A surface of short helices and loops, where charged and amide side chains lie among nonpolar ones, requires a binder to bury hydrophobic area without stranding polar groups. Such a site on a PD(D/E)XK endonuclease domain-containing protein from Aeromonas was the target of this nanobody. All structures and binding effects described here were computed, not measured. Numbering is sequential along each chain, not by an antibody scheme.

Target sequence: MDNRTIGDAGEYLVAFHLSRRGLSTALMNAGTKGVDILVTDDGKSVVSIQVKTSQGKSQPRQWMVGKHQPSPSANFFYVFCNIWEDLHSEPEMLVVPSDHVSRSVDWNAKVPLFKIQPEEKEKYQDNWNQILCCFSKQQD

Starting nanobody: DVQLQESGGGLVQAGGSLRLSCAASGSNSPFLAMGWWRQAPGKEREFVARITIYGATFLADSVKGRFTISIDSAENTLALQMNRLKPEDTAVYYCFALDTDIYWGQGTQVTVSS

Predicted structure:
Amino acid sequence: MDNRTIGDAGEYLVAFHLSRRGLSTALMNAGTKGVDILVTDDGKSVVSIQVKTSQGKSQPRQWMVGKHQPSPSANFFYVFCNIWEDLHSEPEMLVVPSDHVSRSVDWNAKVPLFKIQPEEKEKYQDNWNQILCCFSKQQD
Amino acid sequence: DVQLQESGGGLVQAGGSLRLSCAASGSNSPFLAMGWWRQAPGKEREFVARITIYGATFLADSVKGRFTISIDSAENTLALQMNRLKPEDTAVYYCFALDTDIYWGQGTQVTVSS
Repeated sequence: MDNRTIGDAGEYLVAFHLSRRGLSTALMNAGTKGVDILVTDDGKSVVSIQVKTSQGKSQPRQWMVGKHQPSPSANFFYVFCNIWEDLHSEPEMLVVPSDHVSRSVDWNAKVPLFKIQPEEKEKYQDNWNQILCCFSKQQD
Repeated sequence: DVQLQESGGGLVQAGGSLRLSCAASGSNSPFLAMGWWRQAPGKEREFVARITIYGATFLADSVKGRFTISIDSAENTLALQMNRLKPEDTAVYYCFALDTDIYWGQGTQVTVSS
């Protein structure tokens, strides 16, 4: 699976998880820097998401985040995905606030990487409620 | 068992100020975020403000410049400073806290008379 197809799969997966939870999603064109998905419930409030997708086997997981340090916002999230080649394996999905990514990455490194710490994984894995609470939604 | 208790609501004239507080108990882990929602009679709940454990904030457009959200680390309480209040700010204000689940307070009434 090439890099474009892997990236598209991650974005569709994020959109799936948000849509099944009742949110409207719009996938941005490839030329839109820093935001892959816009999410809303009421058309007025918007959450921005950048998706980073990998297809790897090793732990601990890490992702390239690009050279540009984001301006953090409580309405801006990264979703880090790992999609296994085995279709019976559940993808890994980490919903991470942008201020955590901004402060935890060494932006001066040759390749800036987000690396998930074990303690953080429990907080962020499959934690869509971080986004839902922006819209007064919660899972039954 | 996480419990959230709001305080500081009341009746105020338009142009006035109130400070809401929310105390959290029953959790040994820090929350990822805390914030405020409100609900006016006959309306859906409306987002007001959120703050992350690292201090990033987001406020609804309708309250930007008038409301300030903060955490009082000495008292482990969330605060919402509401200035230049308008009649349309009249609502029950709910505190929320988030870890892997979302927790809600019971609400505190804010009434702004014109």

The first candidate, F58A, removed a CDR2 ring that lay against target Ala74 and Asn75. It was predicted to bind less strongly than the starting design, which remained the running best. No reliable pose emerged, suggesting that the ring helped seat this version of the binder.

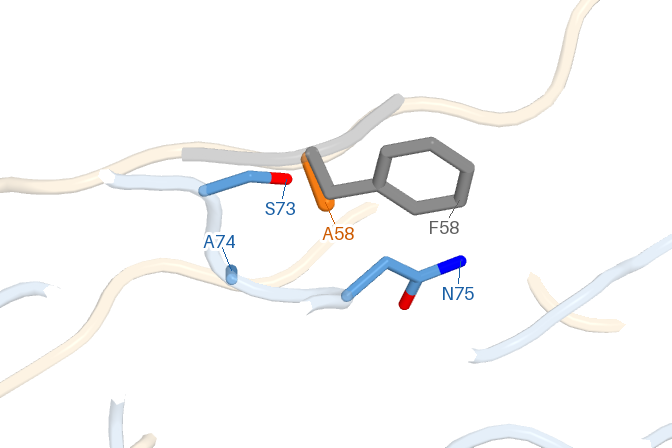
F58A overlaid on the earlier pose near Ala74 and Asn75, with the old side chain gray, the new one orange and target residues blue. The close-ups each come from a single predicted structure, whose polar contacts are dashed; a bond that most other predictions lack is treated as absent in the text.

L98V shortened a CDR3 side chain that touched target Asn129 and Gln130. It likely won on binding and was kept. Val98 met target Asn129 and Cys133, while binder Ile102 gained target Leu132, so the compact branch may have let the loop settle against this helix.

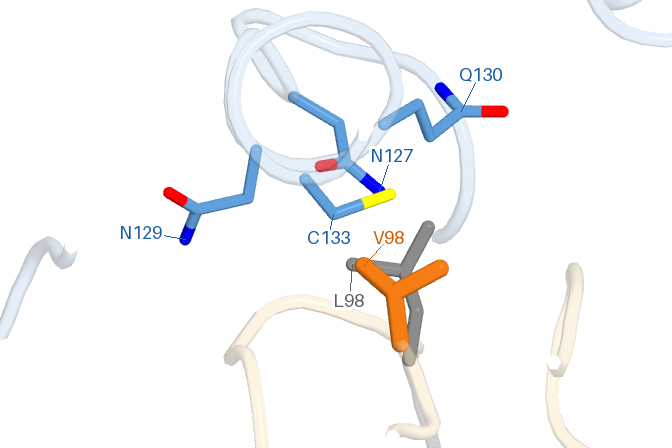
L98V with target Asn129, Gln130 and Cys133.

G55R and T100S came together. CDR2 Gly55 had grazed target Asp99, and the backbone of CDR3 Thr100 had hydrogen-bonded to target Asn129. The variant was predicted to associate far less readily than the running best. Its placement was uncertain; losing glycine's flexibility might have strained CDR2, but neither substitution was isolated.

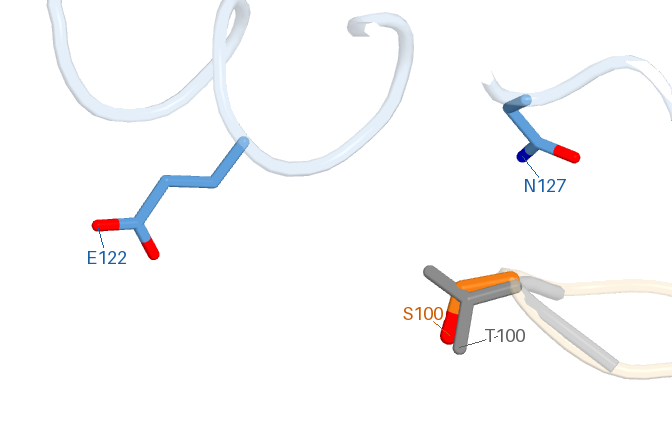
T100S overlaid on the earlier pose near target Glu122 and Asn127.

F58R and V98A replaced the ring on target Ala74 and Asn75 and the valine on target Asn129 and Cys133. Carrying both, the binder was expected to bind far worse. No dependable pose was found, perhaps because nonpolar packing was disturbed in both loops at once.

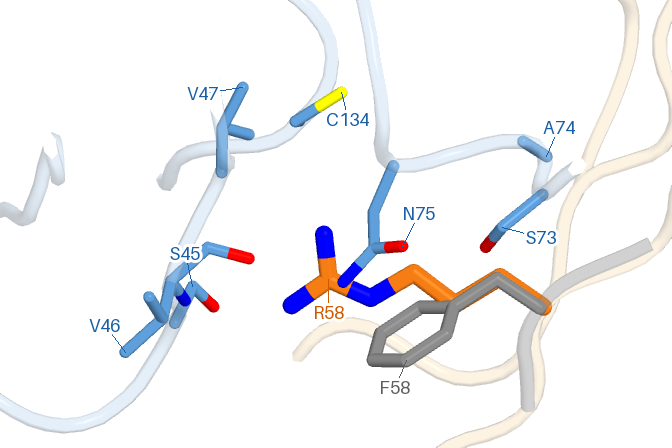
F58R overlaid on the earlier pose near target Ala74, Asn75 and Cys134.

R50Q was paired with I102Y. CDR2 Arg50 had hydrogen-bonded to the backbone of target Ala74 and Gln130, and CDR3 Ile102 had rested on target Asn129, Leu132 and Cys133. The pair was predicted to be strongly affinity-reducing. The complex could not be modelled reliably; glutamine's shorter reach or tyrosine's bulk could have been responsible.

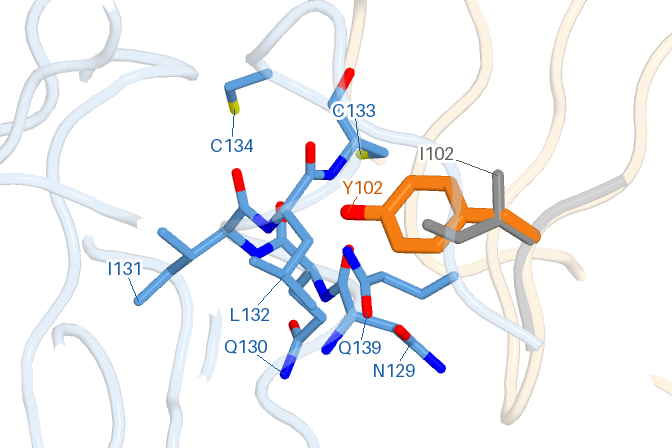
I102Y overlaid on the earlier pose near target Asn129, Leu132 and Cys133.

L32D and A56L altered CDR1 Leu32, which touched target Tyr124 and Gln130, and CDR2 Ala56, beside target Pro72, Ser73 and Asp99. Together they improved predicted affinity and were adopted. Asp32 formed a salt bridge with target Lys123 and hydrogen bonds to Tyr124 and Gln130, while Leu56 extended its packing to target Ala74. A carboxylate plausibly suited those polar donors better than leucine, although the credit could not be divided.

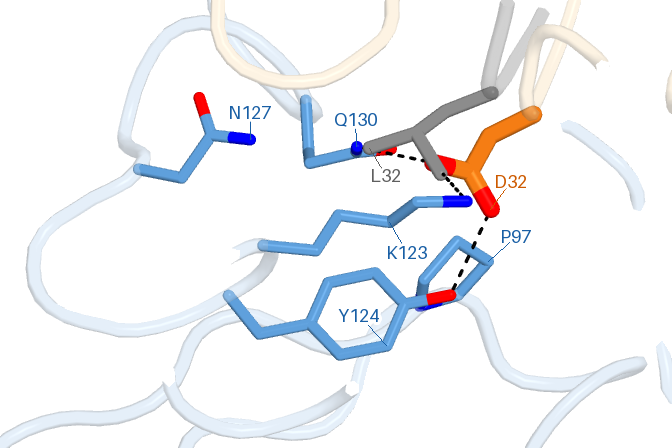
L32D with target Lys123, Tyr124 and Gln130.

F58A was then tried in this background, where the ring still lay on target Ala74 and Asn75. The variant was predicted to bind more strongly and became the running best. Ala58 made little contact, but binder Arg50 gained a hydrogen bond to target Asn75, and framework Trp37 regained target Phe135. The intervening substitutions had apparently made the ring dispensable, reversing the earlier result.

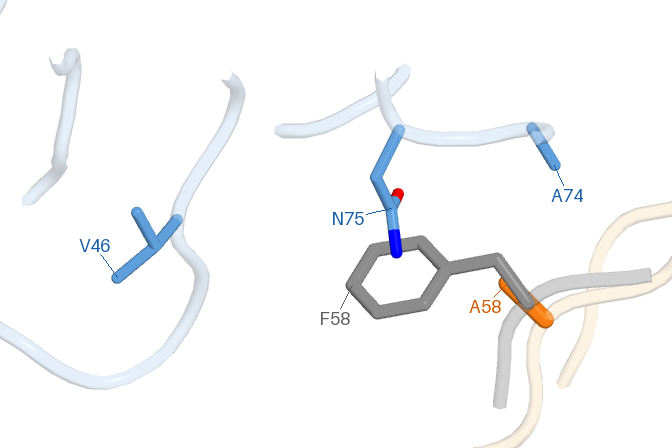
F58A with target Val46, Ala74 and Asn75.

Y54G and I102Q removed a CDR2 ring contacting target Asp99, His100 and Arg103, and an isoleucine contacting target Asn129, Leu132, Cys133 and Gln138. Against the running best, the pair likely lost on binding. Gly54 hydrogen-bonded through its backbone to target Asp99, and Gln102 bonded to target Asn129 and Lys137 but left Leu132. Binder Pro30 also lost its backbone bond to target Lys123. The new polar contacts seemingly did not repay these losses.

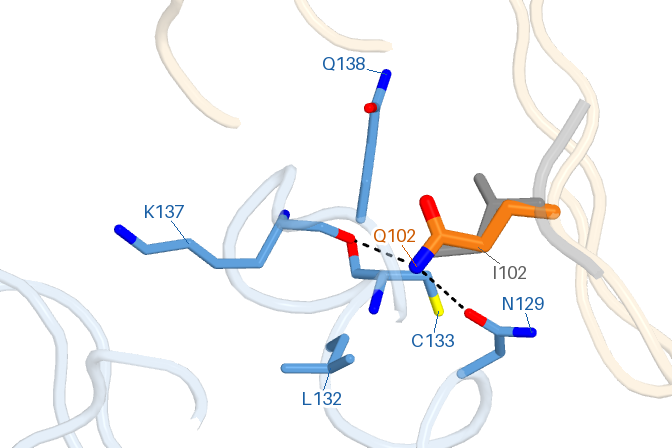
I102Q with target Asn129, Leu132, Cys133 and Lys137.

D32S changed only the aspartate engaging target Lys123, Tyr124 and Gln130. The variant was predicted to associate far less readily. It had no well-defined pose, suggesting that a short, neutral hydroxyl could not replace the carboxylate's charge and reach.

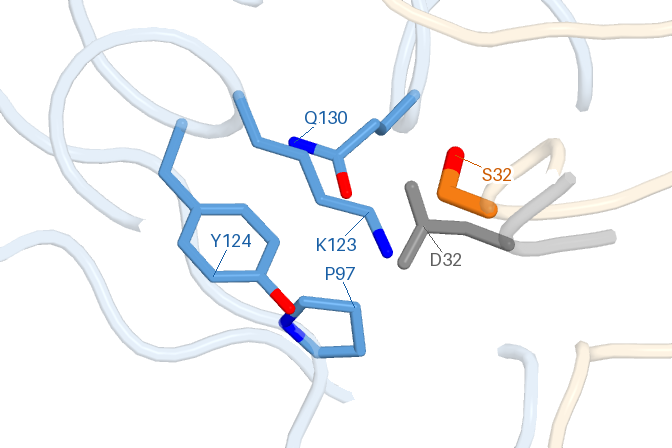
D32S with target Lys123, Tyr124 and Gln130.

P30R and T100I changed CDR1 Pro30, whose backbone bonded to target Lys123, and Thr100, which touched that lysine and bonded to target Asn129. Carrying both, the binder was expected to bind better, and both were retained. The contacts were unchanged and did not explain the gain, though isoleucine may have suited the lysine's aliphatic stem.

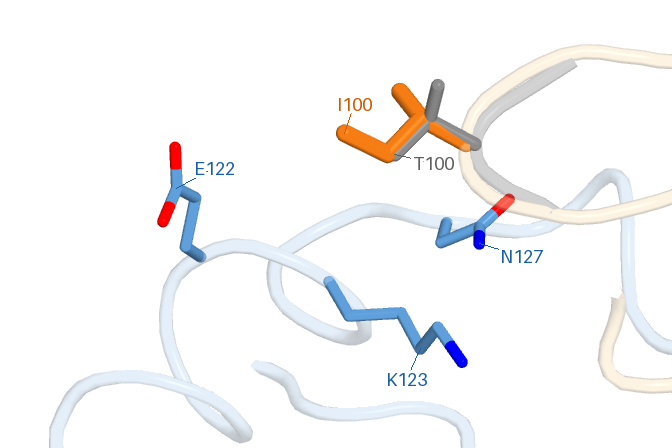
T100I with target Glu122, Lys123 and Asn127.

F96Y and D99L both lay in CDR3, where Phe96 rested on target Cys133 and the binder's Asp99 made backbone hydrogen bonds to target Asn127 and Gln130. The computed effect was strongly affinity-reducing. Those contacts survived and Leu99 reached target Lys123, but binder Trp37 lost target Cys134 and binder Val98 lost target Asn129. Burying a hydroxyl or removing a negative charge near the lysine might have been costly.

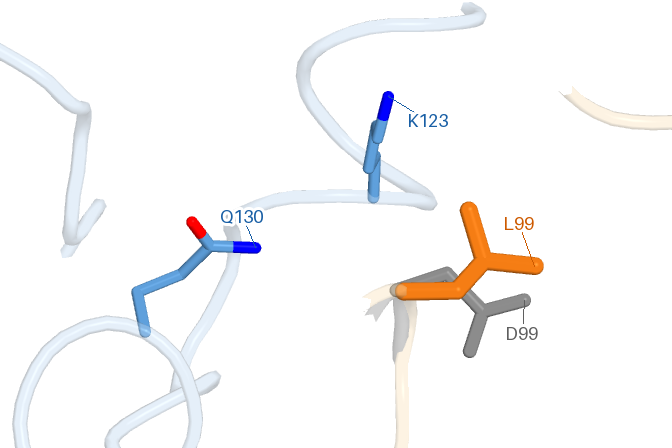
D99L with target Lys123 and Gln130.

L56I and I102L exchanged isomers at the leucine on target Pro72, Ser73 and Asp99 and the isoleucine on target Asn129, Leu132 and Cys133. They weakened predicted affinity. Ile56 added target Ala74, and Leu102 traded target Leu132 for Gln138. Binder Val98 lost target Cys133 and binder Ile100 its bond to target Asn129, hinting that altered branching had shifted CDR3.

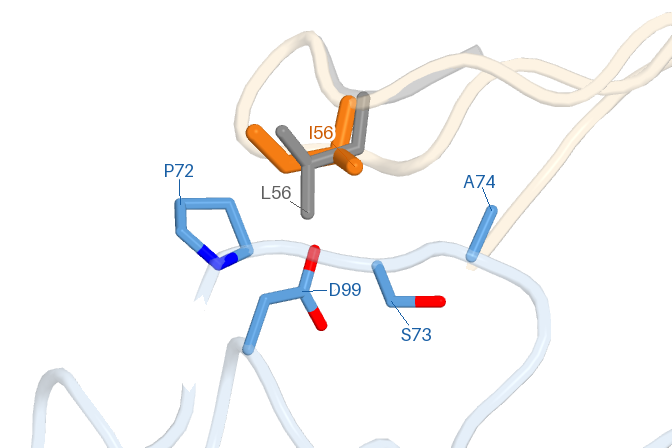
L56I with target Pro72, Ser73, Ala74 and Asp99.

R50W replaced the arginine that hydrogen-bonded to target Ala74 and Asn75 and leaned on Cys134. The variant was predicted to bind far less strongly than the running best. No trustworthy pose resulted; a rigid indole probably could not reproduce the reach and hydrogen bonding of arginine.

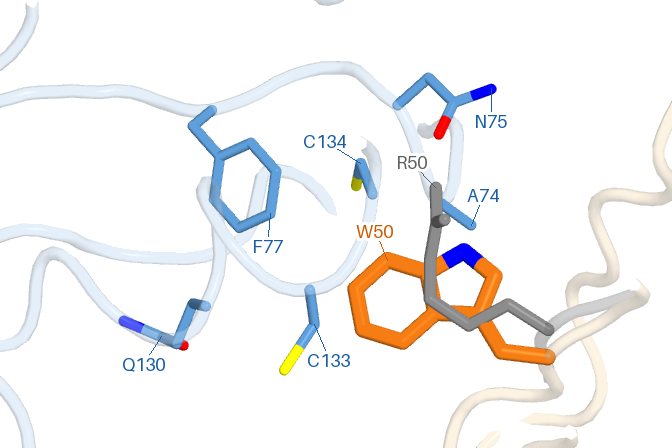
R50W overlaid on the earlier pose near target Ala74, Asn75 and Cys134.

D101Y altered a CDR3 residue that only brushed target Asn129. It likely tied on binding and was not adopted. Tyr101 was equally peripheral, which presumably explained the tolerance.

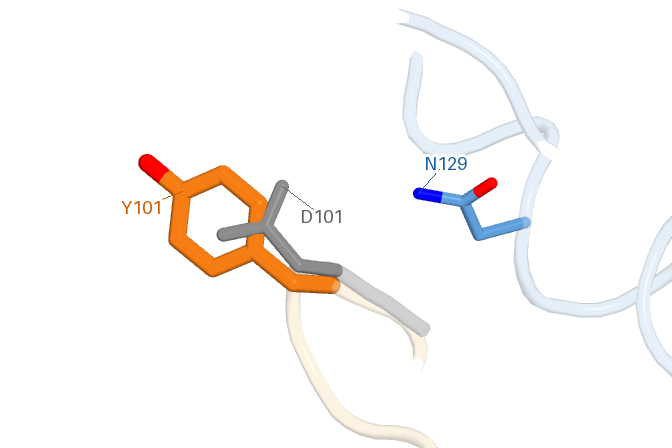
D101Y with target Asn129.

Y54G was next combined with F96M, replacing the ring on target Asp99, His100 and Arg103 and the ring on target Cys133. The variant was predicted to associate more readily and became the running best. Gly54 again made a backbone bond to target Asp99, and Met96 kept the Cys133 contact, where a flexible thioether may have fitted well. Since Y54G had appeared in both a losing and a winning pair, its own effect remained unresolved.

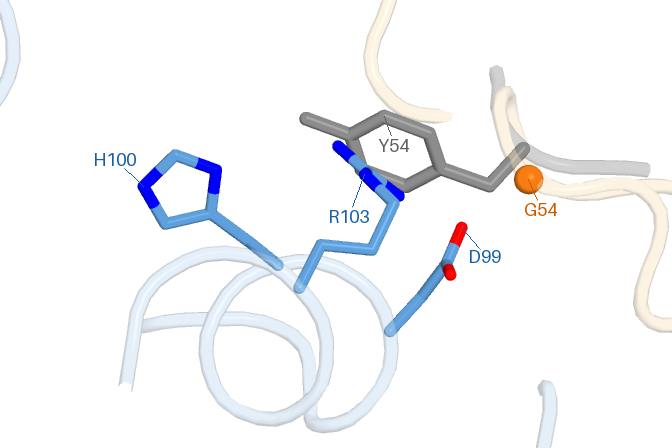
Y54G with target Asp99, His100 and Arg103.

L56I was paired with I102T, at residues touching target Pro72, Ser73 and Asp99, and target Asn129 and Cys133, respectively. Carrying these, the binder was expected to bind worse. Ile56 kept the same partners, whereas Thr102 only skimmed the surface, making lost hydrophobic packing a plausible cause.

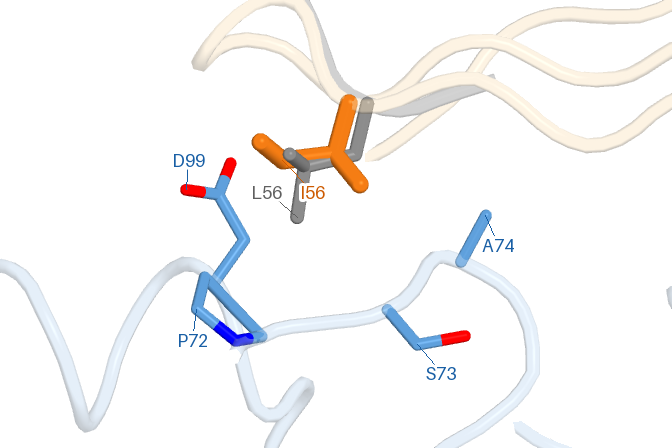
L56I with target Pro72, Ser73, Ala74 and Asp99.

D99Q and I102M changed the binder aspartate whose backbone bonded to target Asn127 and Gln130, and the isoleucine on target Asn129 and Cys133. The pair was predicted to be strongly affinity-reducing. Gln99 kept the backbone bonds and Met102 added target Leu132, but binder Ile100 lost its bond to target Asn129. As with D99L, the missing charge might have mattered, although neither was tested alone.

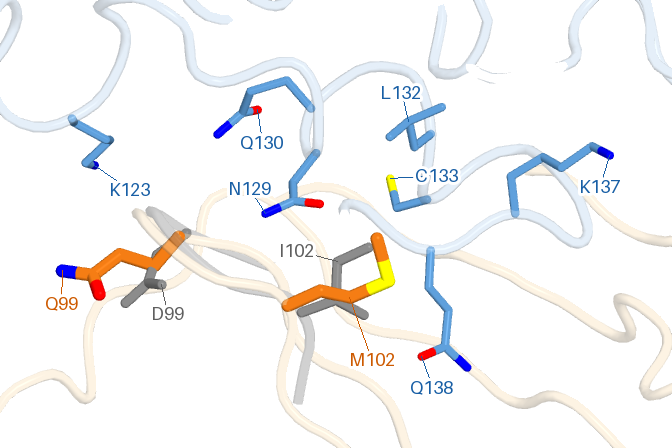
I102M and D99Q with target Lys123, Asn129, Gln130, Leu132 and Cys133.

The overall best design carried P30R, L32D, Y54G, A56L, F58A, F96M, L98V and T100I. It was predicted to bind far better than the starting nanobody, with a confidently modelled interface.

Final nanobody: DVQLQESGGGLVQAGGSLRLSCAASGSNSRFDAMGWWRQAPGKEREFVARITIGGLTALADSVKGRFTISIDSAENTLALQMNRLKPEDTAVYYCMAVDIDIYWGQGTQVTVSS

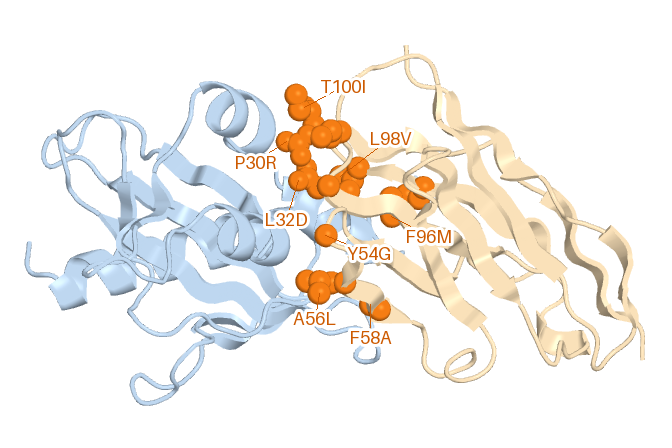
The final complex, with the target pale blue, the binder pale orange and side chains that differ from the start as orange spheres.

For this target, the predictions favored polar anchors combined with modestly sized nonpolar packing. The clearest preferences were a carboxylate at binder position 32, facing target Lys123, Tyr124 and Gln130, and arginine at 50, reaching target Ala74 and Asn75; serine at the former and tryptophan at the latter were each strongly disfavored. Binder Met96, Val98 and Ile102 covered target Cys133, with Trp37 on Cys134 to Ser136 and Leu56 on Pro72 and Ser73. Binder Thr52 and Gly54 hydrogen-bonded to target Asp99, while the backbone at binder positions 30, 99 and 100 engaged target Lys123, Asn127, Gln130 and Asn129.

The predictions also favored leaving binder Asp99 and Ile102 in place, since every candidate replacing either lost, though always with a second substitution present. Position 101 tolerated a large ring without benefit, and alanine at 58 helped only after other positions had changed.